The starting design is a 67-residue minibinder that lays its first and third helices against a mostly helical face of FlgC, a rod protein of the bacterial flagellar basal body.

Target sequence: MSYFDILKIASTGLSAQRIRINVISSNLANANTTRTEDGTPYQKREVIFRTILDGELRGGVRVEKVVRDEKPPILKYEPGHPDANEEGYVAYPNINPIEEMVNMLEASRSYEANVTVLNTAKQLALKALEIGRA

Starting binder sequence: NEFAEHRVKSLEAALDKIMAGLSDKEKKKELEEQKKAFKEAGKEDDEEEFAEKIIKAMEKVLEILKQ

Co-folded model of the target and the binder:
Amino acid sequence: MSYFDILKIASTGLSAQRIRINVISSNLANANTTRTEDGTPYQKREVIFRTILDGELRGGVRVEKVVRDEKPPILKYEPGHPDANEEGYVAYPNINPIEEMVNMLEASRSYEANVTVLNTAKQLALKALEIGRA
Amino acid sequence: NEFAEHRVKSLEAALDKIMAGLSDKEKKKELEEQKKAFKEAGKEDDEEEFAEKIIKAMEKVLEILKQ
Repeated sequence: MSYFDILKIASTGLSAQRIRINVISSNLANANTTRTEDGTPYQKREVIFRTILDGELRGGVRVEKVVRDEKPPILKYEPGHPDANEEGYVAYPNINPIEEMVNMLEASRSYEANVTVLNTAKQLALKALEIGRA
Repeated sequence: NEFAEHRVKSLEAALDKIMAGLSDKEKKKELEEQKKAFKEAGKEDDEEEFAEKIIKAMEKVLEILKQ
């Protein structure tokens, strides 16, 4: 395994966690969005990861897909709300902001770890070139 | 940068929602300090400095909520 292989693998992790962070950020920004363009509340998105099992990038990770959470909206009695139904209830996204912040923290730590691996691999590659011809 | 701005705005929105559900004035005051910490982290040009500050602020928020 070369230093360039380590760089490529770390880059897959960086890309995957960046997507996850963006998805969590969108969930948090839309935690109170009771009405999207189709007239329904925002649905939480989740990222499905896949480990790369074969080839040059074996041991890396990629985003397989982004799916919508099937949990039903949370109903709150707010009859004055413009999105209230005939019974006075508003449907809110089923998003717990504390849980999403925990997910953001985990994704941020993983992102930083991949940056550290990438920087360390760059430093080792530069030192190897300084010591030898290959 | 747009990635950092999106993260900060999202975390601020999350804190606003969390604080709206709290009656504890002392916790709200502590969480307002962490909202300011998110904004200050967003001013960092160095990505590693930004990441360290944002992670530290998120950890503190979760610690306050456990009290």

Binder helix 1 runs along the target from R18 to N32, while helix 3 covers target I98 to N119, mixing hydrophobic packing with polar contacts. All structures and binding outcomes here come from prediction rather than experiment. Each candidate is built on the baseline, the best design so far, and compared with it.

## Candidate 1

Problem: Binder E52, on helix 3, has no steady contact with FlgC. What does reversing its charge with E52K do?

Solution: The substitution is predicted to be harmless but no improvement, so the baseline stays. The lysine only grazes target E112, probably too lightly to matter.

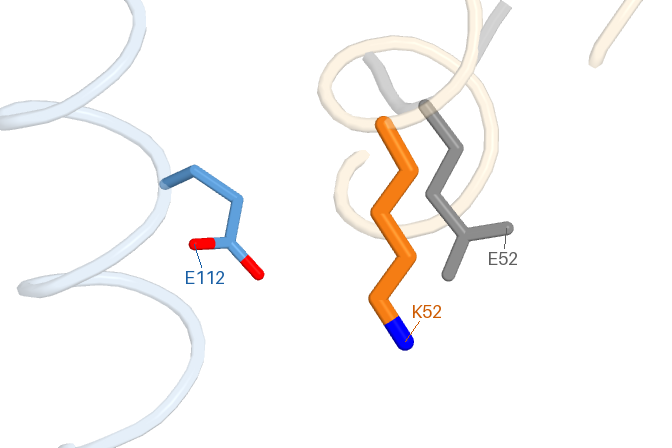
E52K near target E112, with the old side chain gray, the new one orange and the target blue. These views use one predicted model apiece and draw its polar contacts as dashes; the description keeps to bonds found in a majority of the models.

## Candidate 2

Problem: On helix 1, L11 packs against target M101, A13 brushes target L28, K17 meets target A31 and N32, and I18 rests on target P97 and I98. How does L11E/A13Q/K17R/I18Y fare?

Solution: Predicted affinity decreases sharply, and no reliable pose emerges. Placing a charge against methionine may be costly, but the four substitutions cannot be separated.

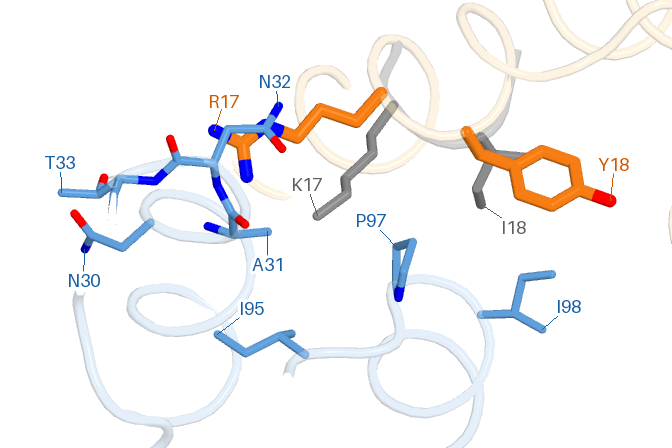
K17R and I18Y laid onto the earlier pose, near target A31, N32, P97 and I98.

## Candidate 3

Problem: Binder K17 and I18 sit as before, E47 hydrogen-bonds to target Y111, and L65 packs on target I98. What follows from K17R/I18F/E47K/L65F?

Solution: The calculation strongly disfavors the set. R17 retains only target N32, F18 only target P97, and K47 loses its partner, while F65 stays on target I98. The scattered losses may add up.

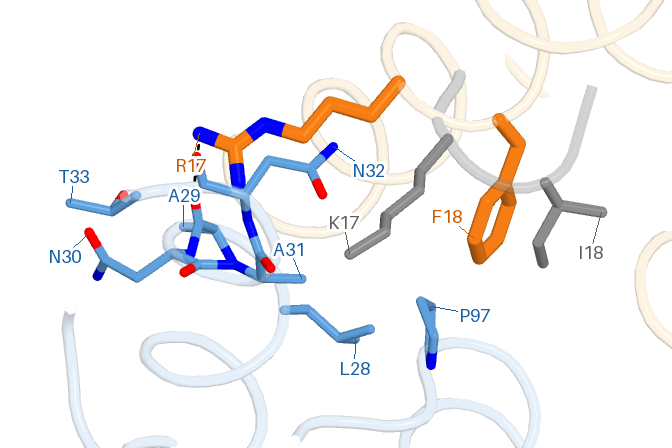
K17R and I18F near target A31, N32 and P97.

## Candidate 4

Problem: Binder E59 packs on target L105 and forms a salt bridge with target R109. Can serine do the same job in E59S?

Solution: This is predicted to be very harmful. Serine still hydrogen-bonds to the arginine, but the charge pairing and leucine packing are gone, suggesting that glutamate's charge, length or both matter.

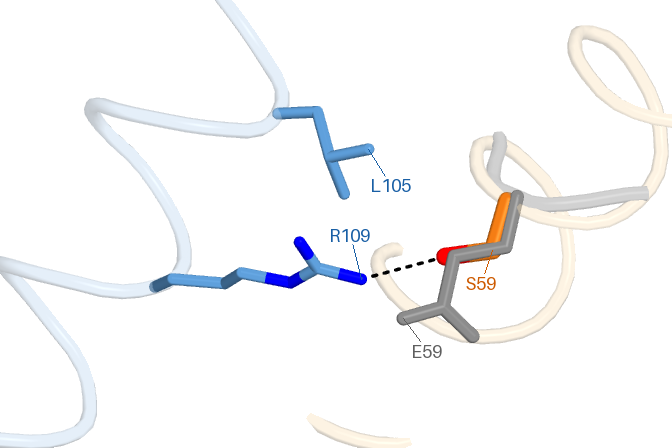
E59S beside target L105 and R109.

## Candidate 5

Problem: Binder E48 hydrogen-bonds to target N119. What is the effect of E48K?

Solution: Predicted affinity increases, and E48K enters the baseline. The lysine has no steady contact in this model, so direct contacts do not explain the gain. Replacing a negative charge near target E112 may ease repulsion.

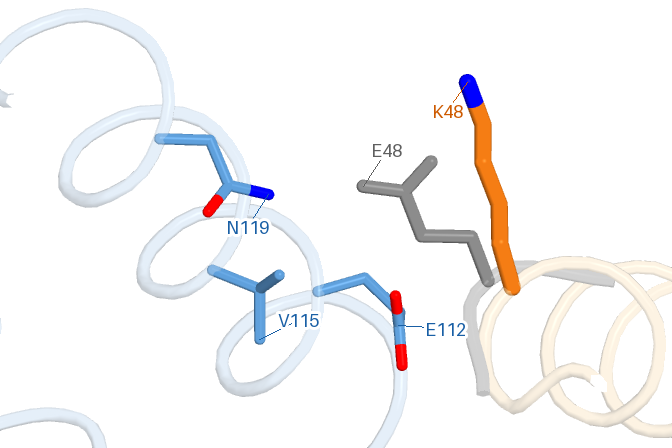
E48K with target E112, V115 and N119.

## Candidate 6

Problem: Binder H6 packs on target S25, and A14 on target L28. K17 now touches target A31, N32 and P97, while I55 lies across target L105, S108 and R109. How does H6L/A14D/K17A/I55D compare?

Solution: It is computed to be highly unfavorable, and the binder adopts a different pose. D14 now meets target T120, L124 and K127, D55 meets target Y3, and L6 and A17 touch little or nothing. Two aspartates in place of nonpolar packing residues may have made the original site inhospitable.

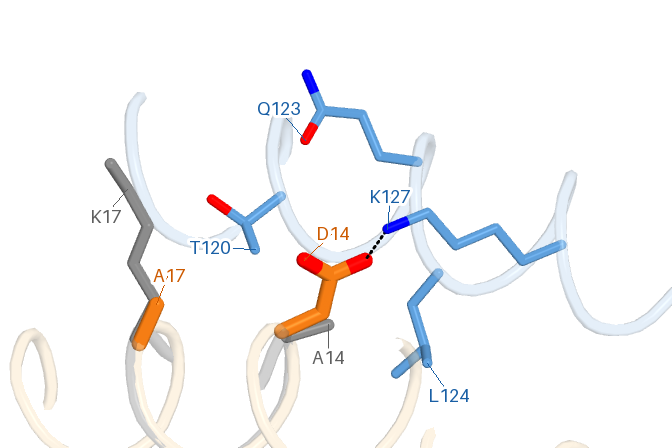
A14D and K17A near target T120, L124 and K127, with the old binder laid onto the new pose.

## Candidate 7

Problem: Binder F3 nestles among target R18, I21, N22 and Y111. What happens with F3K?

Solution: Predicted affinity decreases steeply, leaving no trustworthy pose. Lysine lacks the ring's broad nonpolar face and would bring a positive charge beside the target's arginine, both plausible costs.

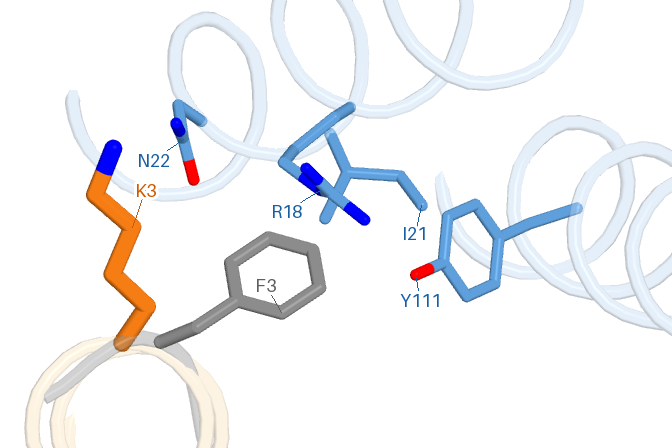
F3K with target R18, I21, N22 and Y111.

## Candidate 8

Problem: Binder H6 and A14 touch target S25 and L28, respectively. R7 packs on target I21 and hydrogen-bonds to target S108, while Q34, on helix 2, has no steady contact. What does H6A/R7M/A14V/Q34A do?

Solution: The combination is heavily disfavored by the calculation. M7 and V14 reach target M104 and M101, respectively, and new salt bridges appear elsewhere. However, A6 scarcely meets target S25, and binder S10 and K17 lose hydrogen bonds to the target backbone. Helix 1 may be seated less well, though no single cause is isolated.

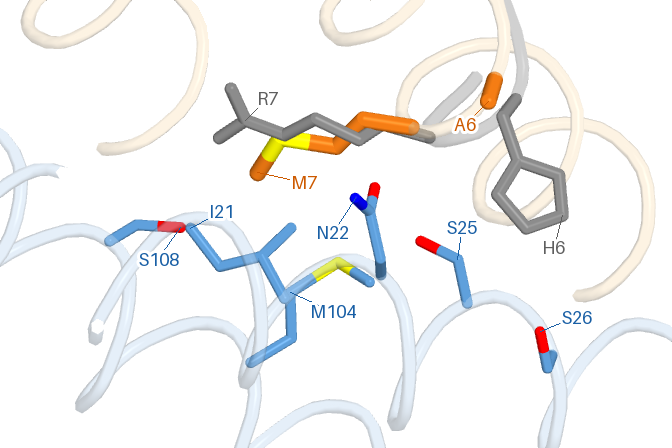
R7M and H6A near target I21, S25, M104 and S108.

## Candidate 9

Problem: Binder L62 packs on target V102. How does its isomer perform in L62I?

Solution: The swap is predicted to be harmful. Isoleucine touches target M101, V102 and L105, but binder M58 loses its contact with target M101. Branching closer to the backbone may disturb neighboring packing despite the wider reach.

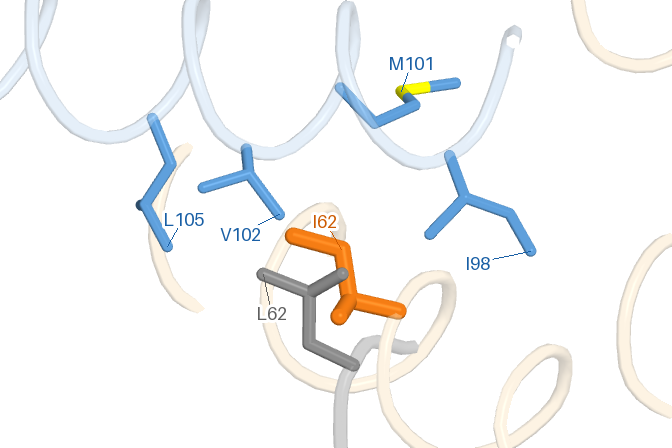
L62I among target M101, V102 and L105.

## Candidate 10

Problem: Binder I55 spans target L105, S108 and R109, with target E112 nearby. What comes of I55K?

Solution: The calculation disfavors it by a wide margin. Lysine gains a salt bridge to target E112 but keeps only L105 of its former target partners, and binder K17 loses a hydrogen bond. Lost packing and a positive charge near target R109 probably outweigh the new pair.

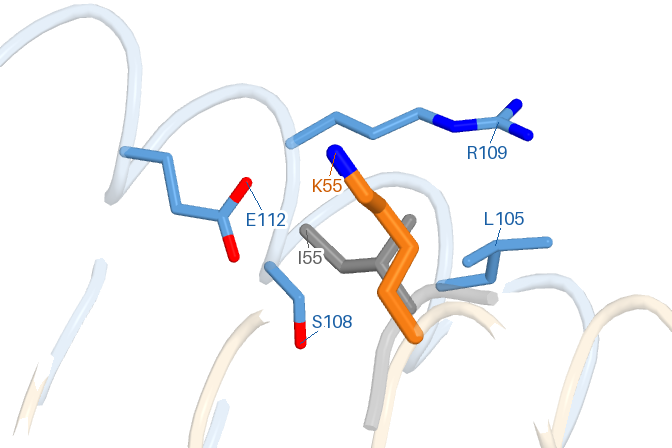
I55K with target L105, S108, R109 and E112.

## Candidate 11

Problem: Binder S10 packs on target S25 and L28 and hydrogen-bonds to the backbone of that serine. What does removing the side chain with S10G do?

Solution: This is computed to be favorable, and S10G is carried forward. Glycine only skims target S25, L28 and A29, while binder H6 gains hydrogen bonds to target N22 and S26, and binder K17 loses some contacts. Glycine usually destabilizes helices, but here it may let two helices settle closer together.

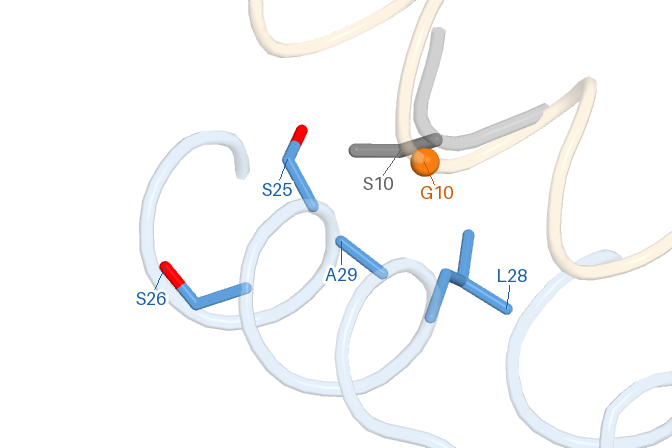
S10G facing target S25, S26, L28 and A29.

## Candidate 12

Problem: Binder G10 skims the target around S25, and I18 packs on target P97 and I98. E59 meets target L105 and R109, and L65 rests on target I98. How does G10S/I18L/E59Y/L65E fare?

Solution: Predicted affinity decreases greatly. S10 regains its hydrogen bond as binder H6 loses its own. L18 and E65 both lie on target I98, and Y59 keeps the leucine contact without the salt bridge. Earlier single substitutions make positions 10 and 59 suspects, though the others may contribute.

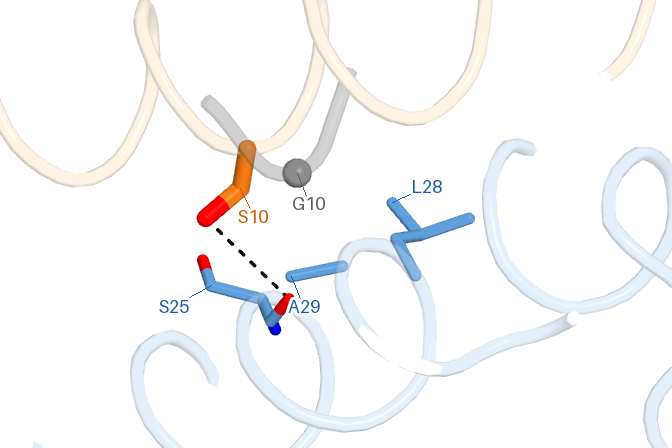
G10S beside target S25, L28 and A29.

## Candidate 13

Problem: Binder R7 contacts target I21 and S108, and L11 packs on target M101. I55 covers target L105, S108 and R109, while M58 covers target M101, M104 and L105. What results from R7A/L11V/I55Q/M58L?

Solution: The set is predicted to be helpful, and all four substitutions join the baseline. The backbones of binder H6, A7 and G10 now hydrogen-bond to target S25, and V11 packs on target M104. Q55 and L58 preserve the earlier packing, with Q55 adding hydrogen bonds to target E112 and the backbone of target S108. Smaller side chains may let helix 1 approach more closely, but the credit belongs to the group.

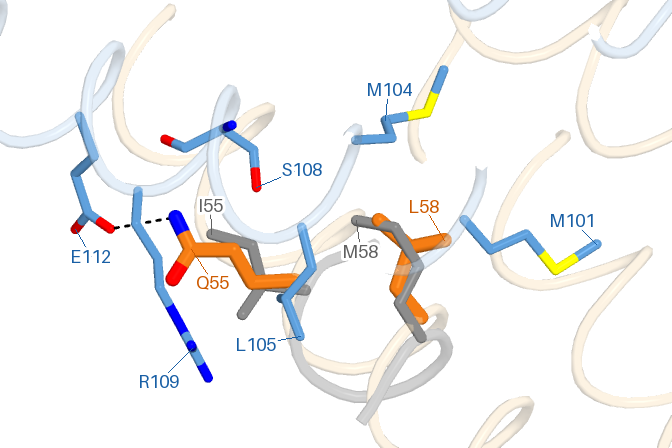
I55Q and M58L against target M101, M104, L105, S108, R109 and E112.

## Candidate 14

Problem: Binder F3 occupies its original site, V11 touches target M104, and K17 touches target N32. E47 now pairs with target R18 and packs on target Y111 and V115. What does F3Y/V11I/K17L/E47L bring?

Solution: It is computed to be very unfavorable. I11 and L17 keep the old partners, but Y3 retains only target R18, L47 cannot form the salt bridge, and the backbone bonds to target S25 vanish. Together these changes suggest a displaced helix 1.

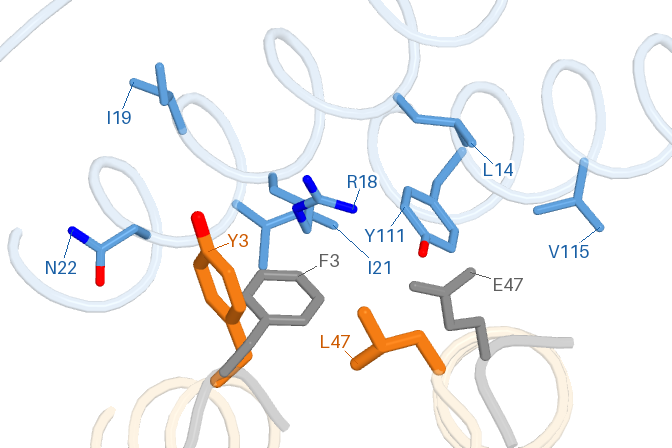
F3Y and E47L near target R18, I21, N22 and Y111.

## Candidate 15

Problem: Binder F3 still contacts target R18, I21, N22 and Y111. How does an aliphatic side chain compare in F3I?

Solution: Predicted affinity decreases. Isoleucine keeps all those partners except N22. Binder H6 and G10 lose their backbone bonds to target S25, and a salt bridge that binder K48 has by now formed with target E112 disappears. The ring's shape seems to matter beyond its hydrophobicity.

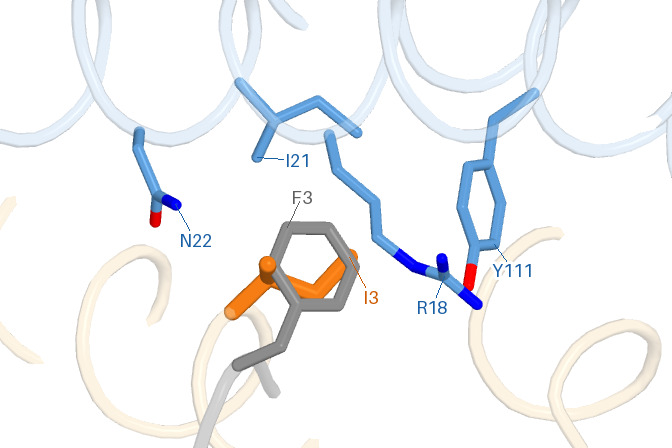
F3I among target R18, I21, N22 and Y111.

## Candidate 16

Problem: The backbone of binder G10 hydrogen-bonds to target S25. What is the effect of G10L?

Solution: The calculation disfavors it. Leucine packs on target S25 and A29, but the backbone bonds from binder positions 6, 7 and 10 are lost. As with serine, a side chain here appears to hold the helices apart.

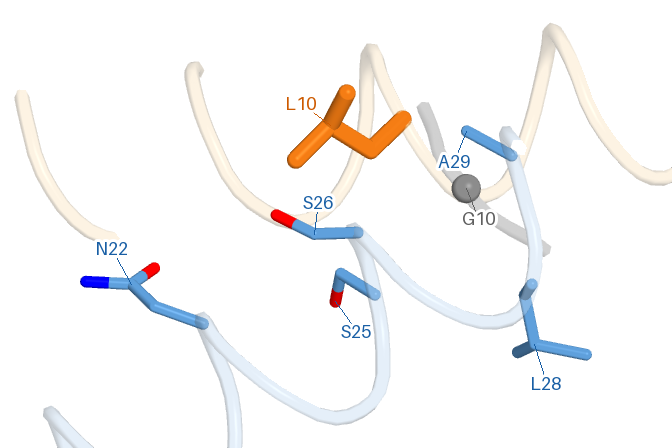
G10L near target S25, L28 and A29.

## Candidate 17

Problem: Binder K17 packs on target N32. What happens with K17V?

Solution: Predicted affinity is essentially unchanged, and the baseline keeps lysine. Valine hardly reaches the asparagine, suggesting that this loop contact contributes little.

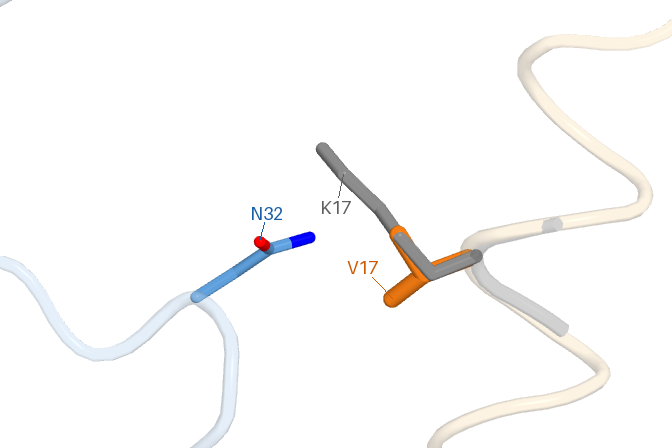
K17V beside target N32.

## Candidate 18

Problem: Binder Q55 packs on target L105, S108 and R109 and hydrogen-bonds to target E112 and the S108 backbone. How does Q55M compare?

Solution: It is predicted to be harmless, with no clear gain, so glutamine stays. Methionine packs on all four target residues without those hydrogen bonds, implying that an uncharged side chain of similar reach is enough.

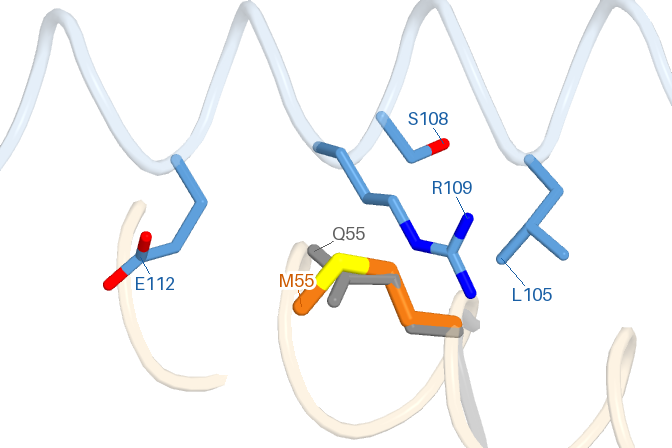
Q55M with target L105, S108, R109 and E112.

## What FlgC wants from a binder

The best design overall is candidate 13, carrying R7A/S10G/L11V/E48K/I55Q/M58L. Its modelled interface is confident, and its predicted binding is far better than the starting design's.

Final binder sequence: NEFAEHAVKGVEAALDKIMAGLSDKEKKKELEEQKKAFKEAGKEDDEKEFAEKIQKALEKVLEILKQ

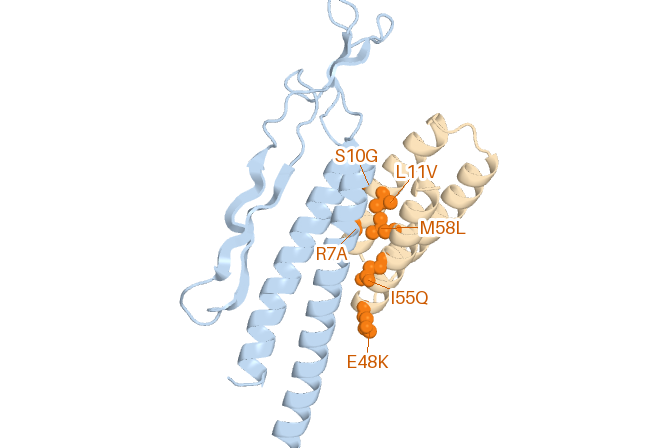
The final complex, with the target pale blue, the binder pale orange and side chains that differ from the start as orange spheres.

On helix 1, the predictions favor phenylalanine at position 3, among target R18, I21, N22 and Y111, and glycine at position 10, where the backbone approaches target S25. Small A7 and V11 fit this arrangement, although their individual benefit is unproven. Position 17 tolerates valine as well as lysine.

On helix 3, binder L58, V61, L62 and L65 cover the hydrophobic strip of target I98, M101, V102, M104 and L105, with leucine favored over isoleucine at 62. Position 55 suits uncharged glutamine or methionine. Around this core, the predictions favor glutamate at 59, facing target R109, and lysine at 48, near target E112. Binder E47 also pairs with target R18, but was never changed alone.

The calculations argue against replacing the ring at 3, adding bulk at 10, charging position 55 or shortening E59 to serine. A new contact is no guarantee of better predicted binding when it disturbs the packing around it.